Designing a minibinder against a Nudix hydrolase domain

This site on a Nudix hydrolase domain-containing protein from Nostocales posed a problem of mixed chemistry. Hydrophobic side chains lay among acidic and basic ones, so a binder had to cover nonpolar surface without depriving polar groups of water or a partner. All structures and outcomes described here came from computation and remain plausible but untested predictions.

Target sequence: MSRKAKKVFKQSGVIPYRVTNGKIEVLLVTTSDCKNWVIPKGGICNGMSPPASAAKEAWEEAGVIGEVDRNELGTYKYRKKGKIYQVKTFLLAVETVLSDWPEANQRRRQWLDPSKAIKRVKKASLKQILKGFS

Starting binder, 91 residues: MSEEKLEELEKILEEIKKIVKEMVEEKVKNEETREEIIKFIERLKAGGKSAEDVESALYPLVSMYEGESEEGEKKVKKYYKLLEKYKKVEQ

In silico complex, binder last:
Amino acid sequence: MSRKAKKVFKQSGVIPYRVTNGKIEVLLVTTSDCKNWVIPKGGICNGMSPPASAAKEAWEEAGVIGEVDRNELGTYKYRKKGKIYQVKTFLLAVETVLSDWPEANQRRRQWLDPSKAIKRVKKASLKQILKGFS
Amino acid sequence: MSEEKLEELEKILEEIKKIVKEMVEEKVKNEETREEIIKFIERLKAGGKSAEDVESALYPLVSMYEGESEEGEKKVKKYYKLLEKYKKVEQ
Repeated sequence: MSRKAKKVFKQSGVIPYRVTNGKIEVLLVTTSDCKNWVIPKGGICNGMSPPASAAKEAWEEAGVIGEVDRNELGTYKYRKKGKIYQVKTFLLAVETVLSDWPEANQRRRQWLDPSKAIKRVKKASLKQILKGFS
Repeated sequence: MSEEKLEELEKILEEIKKIVKEMVEEKVKNEETREEIIKFIERLKAGGKSAEDVESALYPLVSMYEGESEEGEKKVKKYYKLLEKYKKVEQ
């Protein structure tokens, strides 16, 4: 009779940003298959807070380090291969952009102004998160 | 926050930075990358930062060192011990 609720896989991610000459840019990365542009994100590490886990993903996937605003900007969901993922999303004020980082050979990264970043991502729910960042 | 409390937090933060810089020196081989990371660590200040803020900023670096060796695990333990000390003082 009863069906178990679909499992929601918990992730965290960041919108890496910088301000150069008064202009805001955000950093997007490709998925590992290079087909889609997204924010850095991943599964929340065991025993780790979502902001700290998201900062680790930013370093691994995008080669950036900085200070995470622990006040969650928002949460979005997406589906992939029948699974539902929920991404707690934080801002990362980028202080250092590394030229050598763990996933440099698997991912591309690109700085974009916010309006271009919104157009570049495919998921409507991620677009809404980016729109909340002005 | 009192001046005395801020001074104590800065002292603890400097101990944390020392350990994390040691991890970076040992683990990060690319000289340019290492120098950029060290500069980031050195710019951190305690003012306005909780223990969780410090952890969020430094965990990417500490995570490179976790589970690498017995010596590495000792440094990670010391790092977390200092974070707990920081947290107690800020309260």

The binder met the target mainly through its helices 2 and 3. Each variant was made from, and compared with, the best design so far, called the incumbent. All mutations were in the binder.

1. P to I at position 60 replaced a helix 3 proline that rested against target A55, K56 and W59. Predicted affinity fell sharply, and no reliable complex emerged. The branched side chain may have fitted poorly where the compact ring had sat.

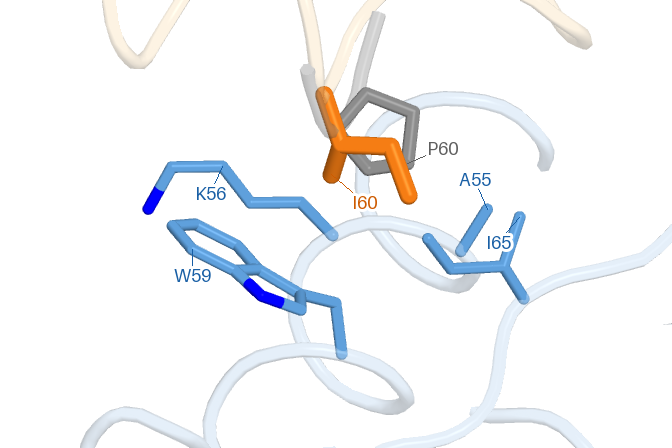
P to I at position 60 near target A55, K56, W59 and I65, with the old side chain gray, the new one orange and target residues blue. These views use one predicted model apiece and draw its polar contacts as dashes; a bond that most other predictions lack is treated as absent in the text.

2. This variant combined E to Q at position 36, S to D at 56 and K to R at 87. The glutamate had grazed target T96 and L98, the serine touched V68, and the lysine had no lasting contact. Computed binding went down. Binder Q36 gained hydrogen bonds to the target backbone and D56 paired with target R70, but binder S50 and D53 lost that arginine. The two aspartates may have competed for it.

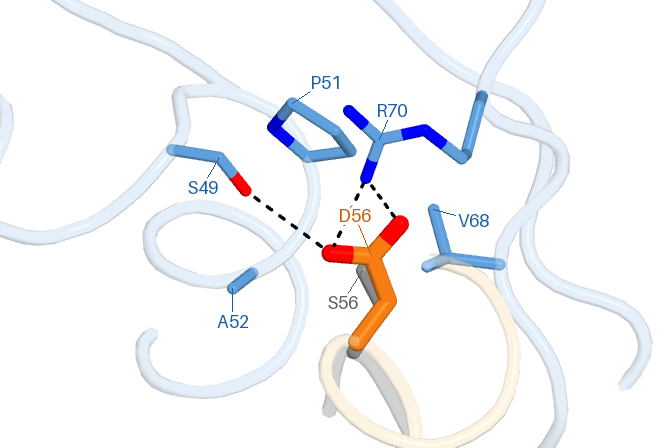
S to D at position 56, beside target S49, P51, A52, V68 and R70.

3. R to F at position 43, E to A at 55 and S to D at 63 replaced, respectively, a salt bridge partner of target E95, a marginal neighbor of M48 and a contact of K56. The combination was computed to be strongly unfavorable, with no dependable binding mode. Losing the salt bridge may have contributed, though no mutation was isolated.

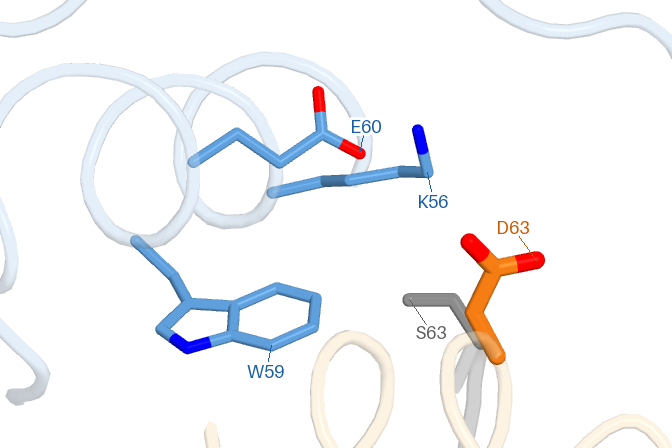
S to D at position 63, near target K56, W59 and E60.

4. S to Y at position 50 altered a loop serine hydrogen-bonded to target R70. The variant was predicted to bind far more weakly and could not be placed with confidence. The ring was perhaps too bulky for this loop.

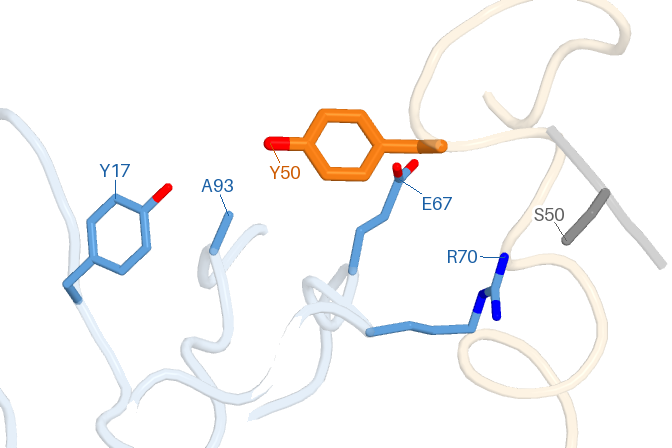
S to Y at position 50, overlaid on the earlier complex near target Y17, E67, R70 and A93.

5. E to Q at position 36, D to Q at 53 and P to W at 60 came together. The glutamate had skimmed target T96 and L98, the aspartate paired with R70, and the proline touched A55, K56 and W59. Predicted affinity rose greatly, and all three were carried forward. Binder Q36 hydrogen-bonded to the backbone of target V97 and S99, Q53 lay against target R70, and W60 covered target K56, W59 and I65. Nonpolar burial and backbone bonding could both have helped.

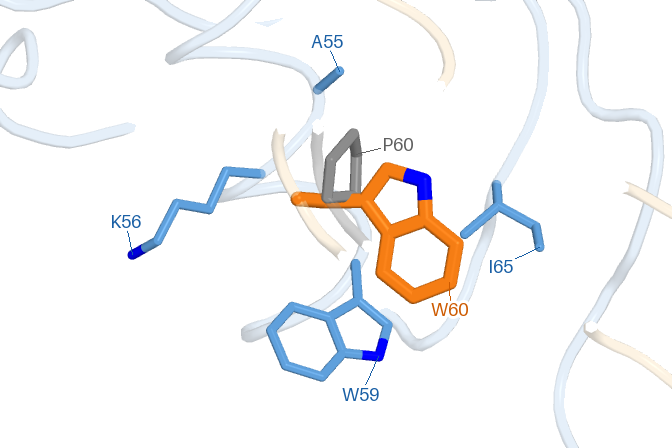
P to W at position 60, among target A55, K56, W59 and I65.

6. E to L at position 55, A to L at 57 and W to P at 60 all altered helix 3. The glutamate had touched target M48, the alanine grazed G66, and the tryptophan covered K56, W59 and I65. Computed binding went down steeply, leaving no credible complex. Loss of the indole or crowding by leucine could have been responsible.

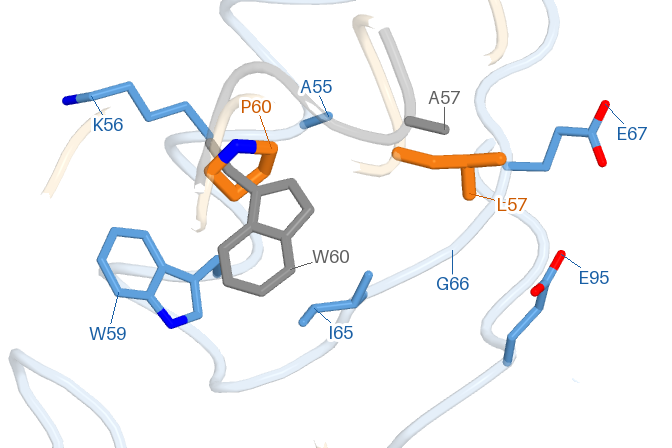
W to P at position 60 and A to L at 57, with target K56, W59, I65 and G66.

7. S to D at position 56, this time alone, replaced a serine now touching target A52. The mutation was computed to be favorable and joined the incumbent. The aspartate formed a hydrogen bond with target S49 and a salt bridge with R70, while contacting P51, A52 and V68. Unlike in variant 2, binder position 53 was neutral, which probably spared the new charge a competitor.

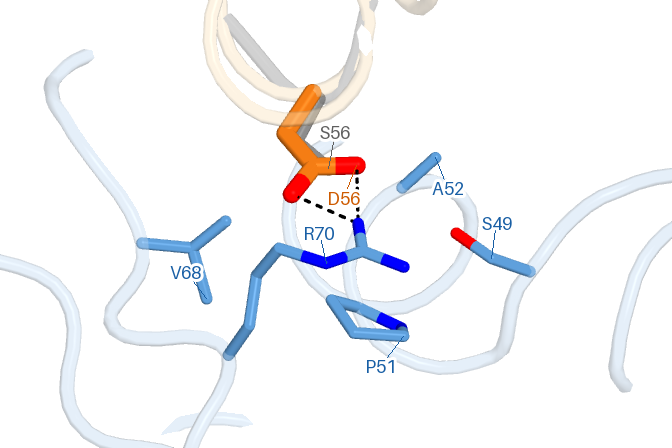
S to D at position 56, with target S49, P51, A52, V68 and R70.

8. M to I at position 64 changed a helix 3 residue lying against target W59. Predicted affinity fell substantially. Isoleucine kept that contact, but binder E55 lost target M48, and binder Y59 lost target C45 and A52. Branching near the backbone may have shifted the helix.

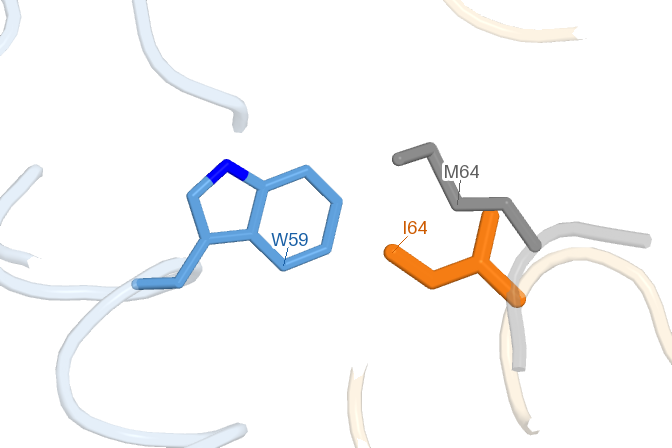
M to I at position 64, beside target W59.

9. Q to N at position 53 shortened the side chain resting on target R70. The variant was predicted to bind much more weakly. Asparagine scarcely reached the arginine, suggesting that a neutral amide needed the extra methylene, whereas the equally short original aspartate had been helped by its charge.

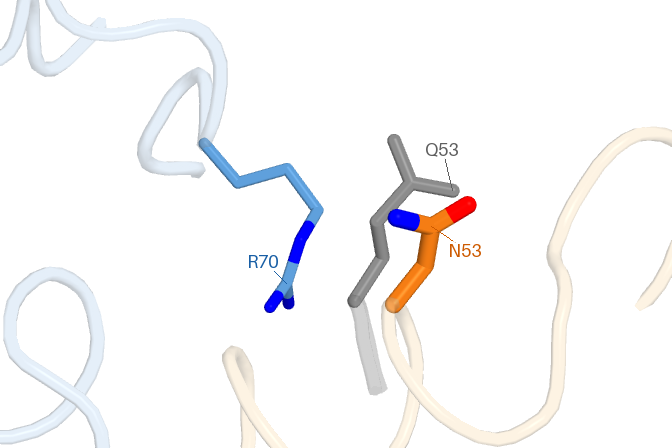
Q to N at position 53, beside target R70.

10. T to K at position 33, W to Y at 60 and Y to L at 80 were combined. The threonine had brushed target L98 and D100, the tryptophan covered K56, W59 and I65, and the tyrosine grazed M48. Computed binding went down markedly. The binder sat differently, with its K33 paired with target E60, its Y60 on target A55, K56 and W59, and its L80 without a steady partner. The new salt bridge may have encouraged a poorer placement, but the effects were inseparable.

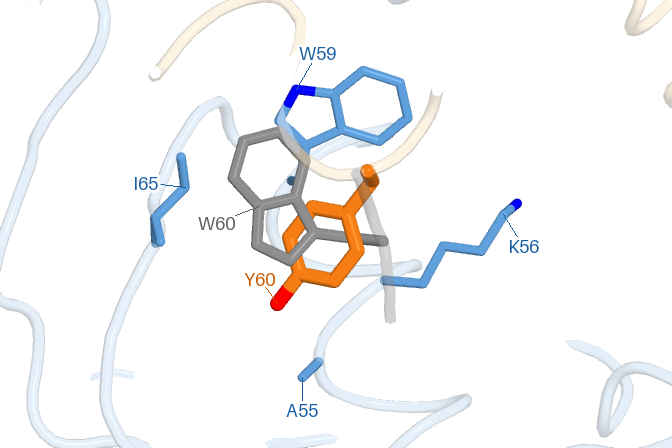
W to Y at position 60, near target A55, K56, W59 and I65.

11. F to M at position 40 replaced a helix 2 ring lying across target I65, G66 and E95. This was computed to be highly unfavorable, and no convincing complex formed. A flexible chain probably could not cover these strand residues as the flat ring had.

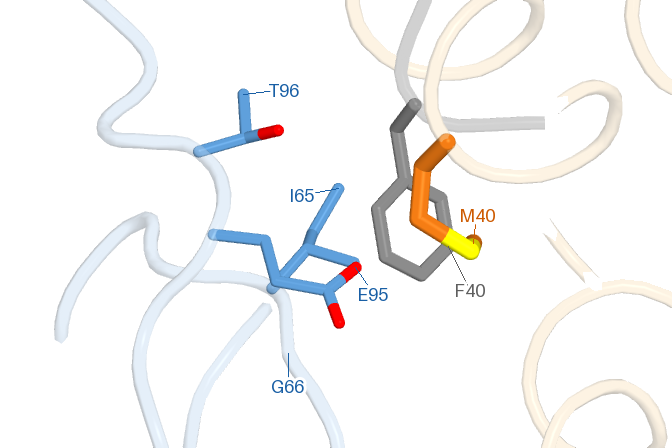
F to M at position 40, near target I65, G66, E95 and T96.

12. W to M at position 60 exchanged the indole on target K56, W59 and I65 for a thioether. Predicted affinity fell a long way. Methionine kept K56 and I65 but missed W59, and binder E55 and Y59 also lost contacts. Hydrophobicity alone apparently did not suffice.

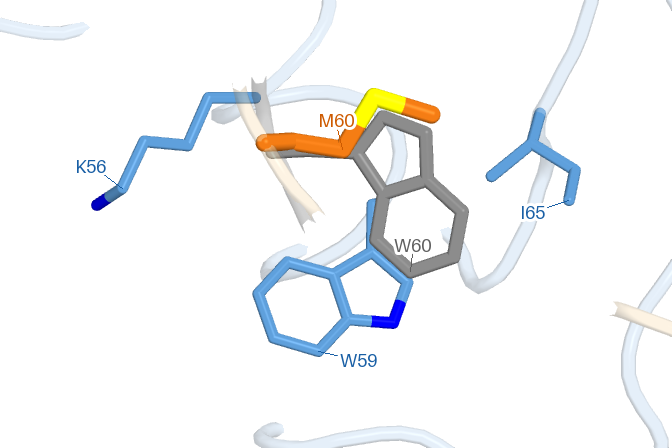
W to M at position 60, with target K56, W59 and I65.

13. W to S at position 60 put a small polar residue at that same patch. The variant was predicted to bind far more weakly, with no trustworthy placement. Serine presumably left the nonpolar surface uncovered.

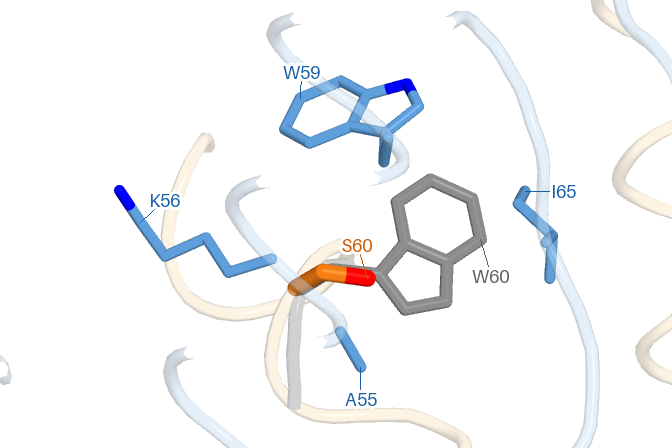
W to S at position 60, with target A55, K56, W59 and I65.

14. D to L at position 56 replaced the carboxylate bonded to target S49 and R70. Computed binding went down. Leucine still touched target P51, A52 and V68 but made neither polar bond, and a new salt bridge from binder E52 to target R70 apparently did not compensate.

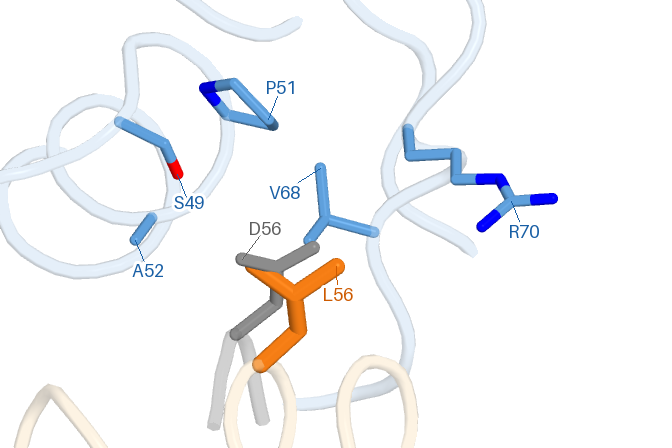
D to L at position 56, among target S49, P51, A52, V68 and R70.

15. A to K at position 57 lengthened a helix 3 residue that only grazed target G66. The mutation was computed to be very unfavorable, yielding no reliable complex. No contacts were available to explain this, though burying a charge could have been costly.

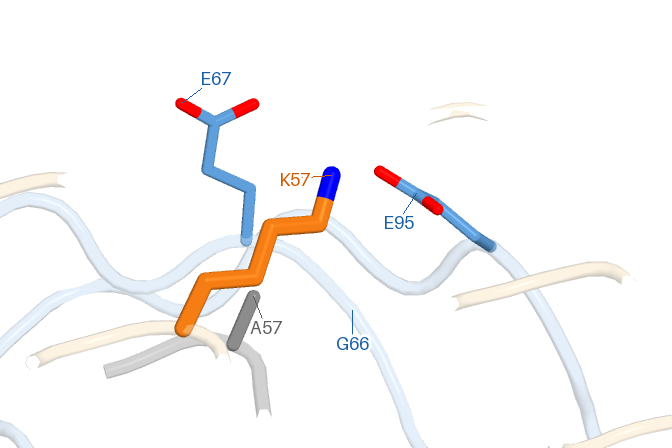
A to K at position 57, near target G66, E67 and E95.

16. A to Q at position 57 lengthened the same alanine beside target G66. Predicted affinity rose, and this variant became the incumbent. Glutamine lay against target E67 and hydrogen-bonded to the V68 backbone, so a neutral amide seemed to suit this strand. Binder N30 and E32 also gained hydrogen bonds to target D100 and S99, while binder Q36, E52 and E55 gave up contacts.

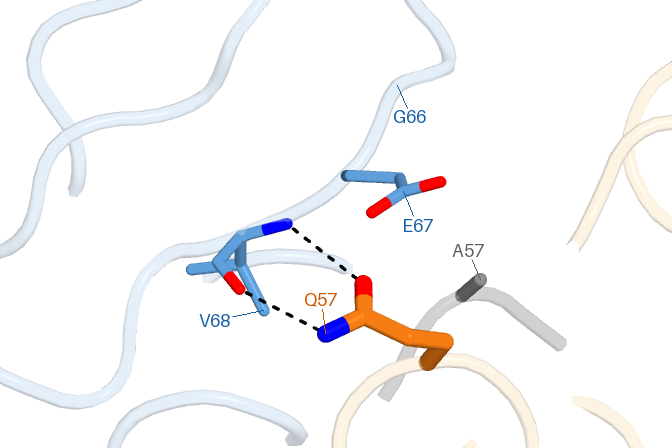
A to Q at position 57, near target G66, E67 and V68.

17. L to F at position 58, W to P at 60 and K to R at 87 came together. Only the tryptophan had steady target partners, now M48, K56 and W59. Computed binding went down sharply. Proline touched just target A55 and K56, the other new residues made no lasting contact, and binder N30 and E32 lost their hydrogen bonds. Removing the indole was probably part of the cost.

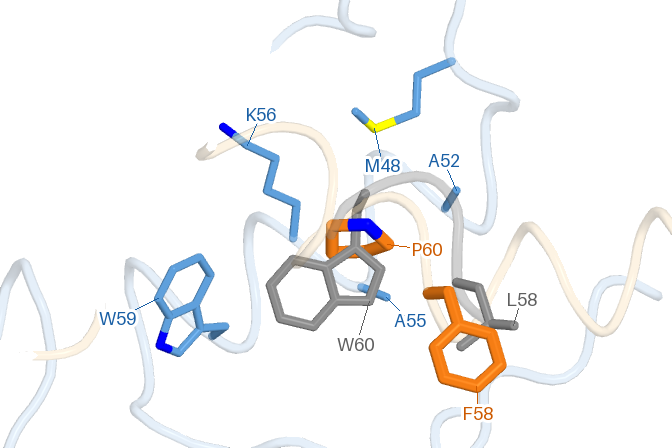
W to P at position 60 and L to F at 58, with target M48, A52, A55, K56 and W59.

18. W to P at position 60 alone replaced the indole on target M48, K56 and W59. The variant was predicted to bind more weakly. Proline touched target A55, K56 and W59 but not M48, and helix 2 traded some contacts for others. This isolated a benefit of tryptophan, probably its broader reach, and suggested that the other mutations had deepened the loss in variant 17.

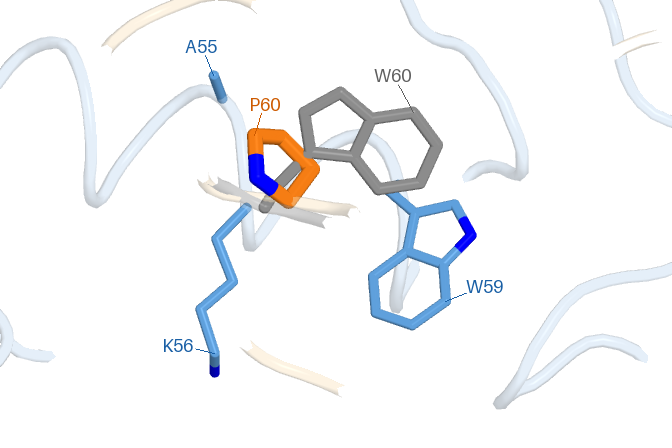
W to P at position 60 near target A55, K56 and W59, with the old binder overlaid on the new complex.

The best design was variant 16, predicted to bind far more tightly than the start, with a confidently modelled interface. It carried E to Q at position 36, D to Q at 53, S to D at 56, A to Q at 57 and P to W at 60.

Final sequence: MSEEKLEELEKILEEIKKIVKEMVEEKVKNEETREQIIKFIERLKAGGKSAEQVEDQLYWLVSMYEGESEEGEKKVKKYYKLLEKYKKVEQ

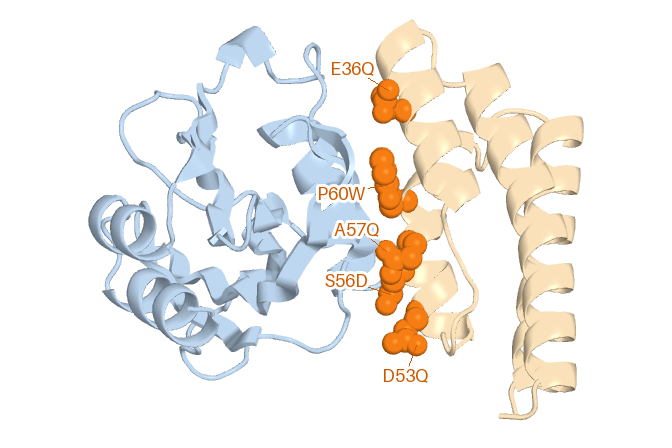
The final complex, with the target pale blue, the binder pale orange and side chains differing from the start as orange spheres.

The predictions favored two aromatic anchors on the binder: F40 over target I65 and G66, and W60 against target M48, K56 and W59, supported by an unbranched methionine at position 64. Near target R70, they favored aspartate at binder position 56 beside a long, neutral glutamine at 53. Position 57 was best served by glutamine reaching the target backbone. Binder Q36 on target T96 and L98, and salt bridges from binder R43 and K49 to target E95 and E67, also lined the interface, though none was tested alone. The predictions argued against bulk at binder position 50, asparagine at 53, leucine at 56, lysine at 57, isoleucine at 64, smaller replacements for either anchor and, more tentatively, acids at both 53 and 56.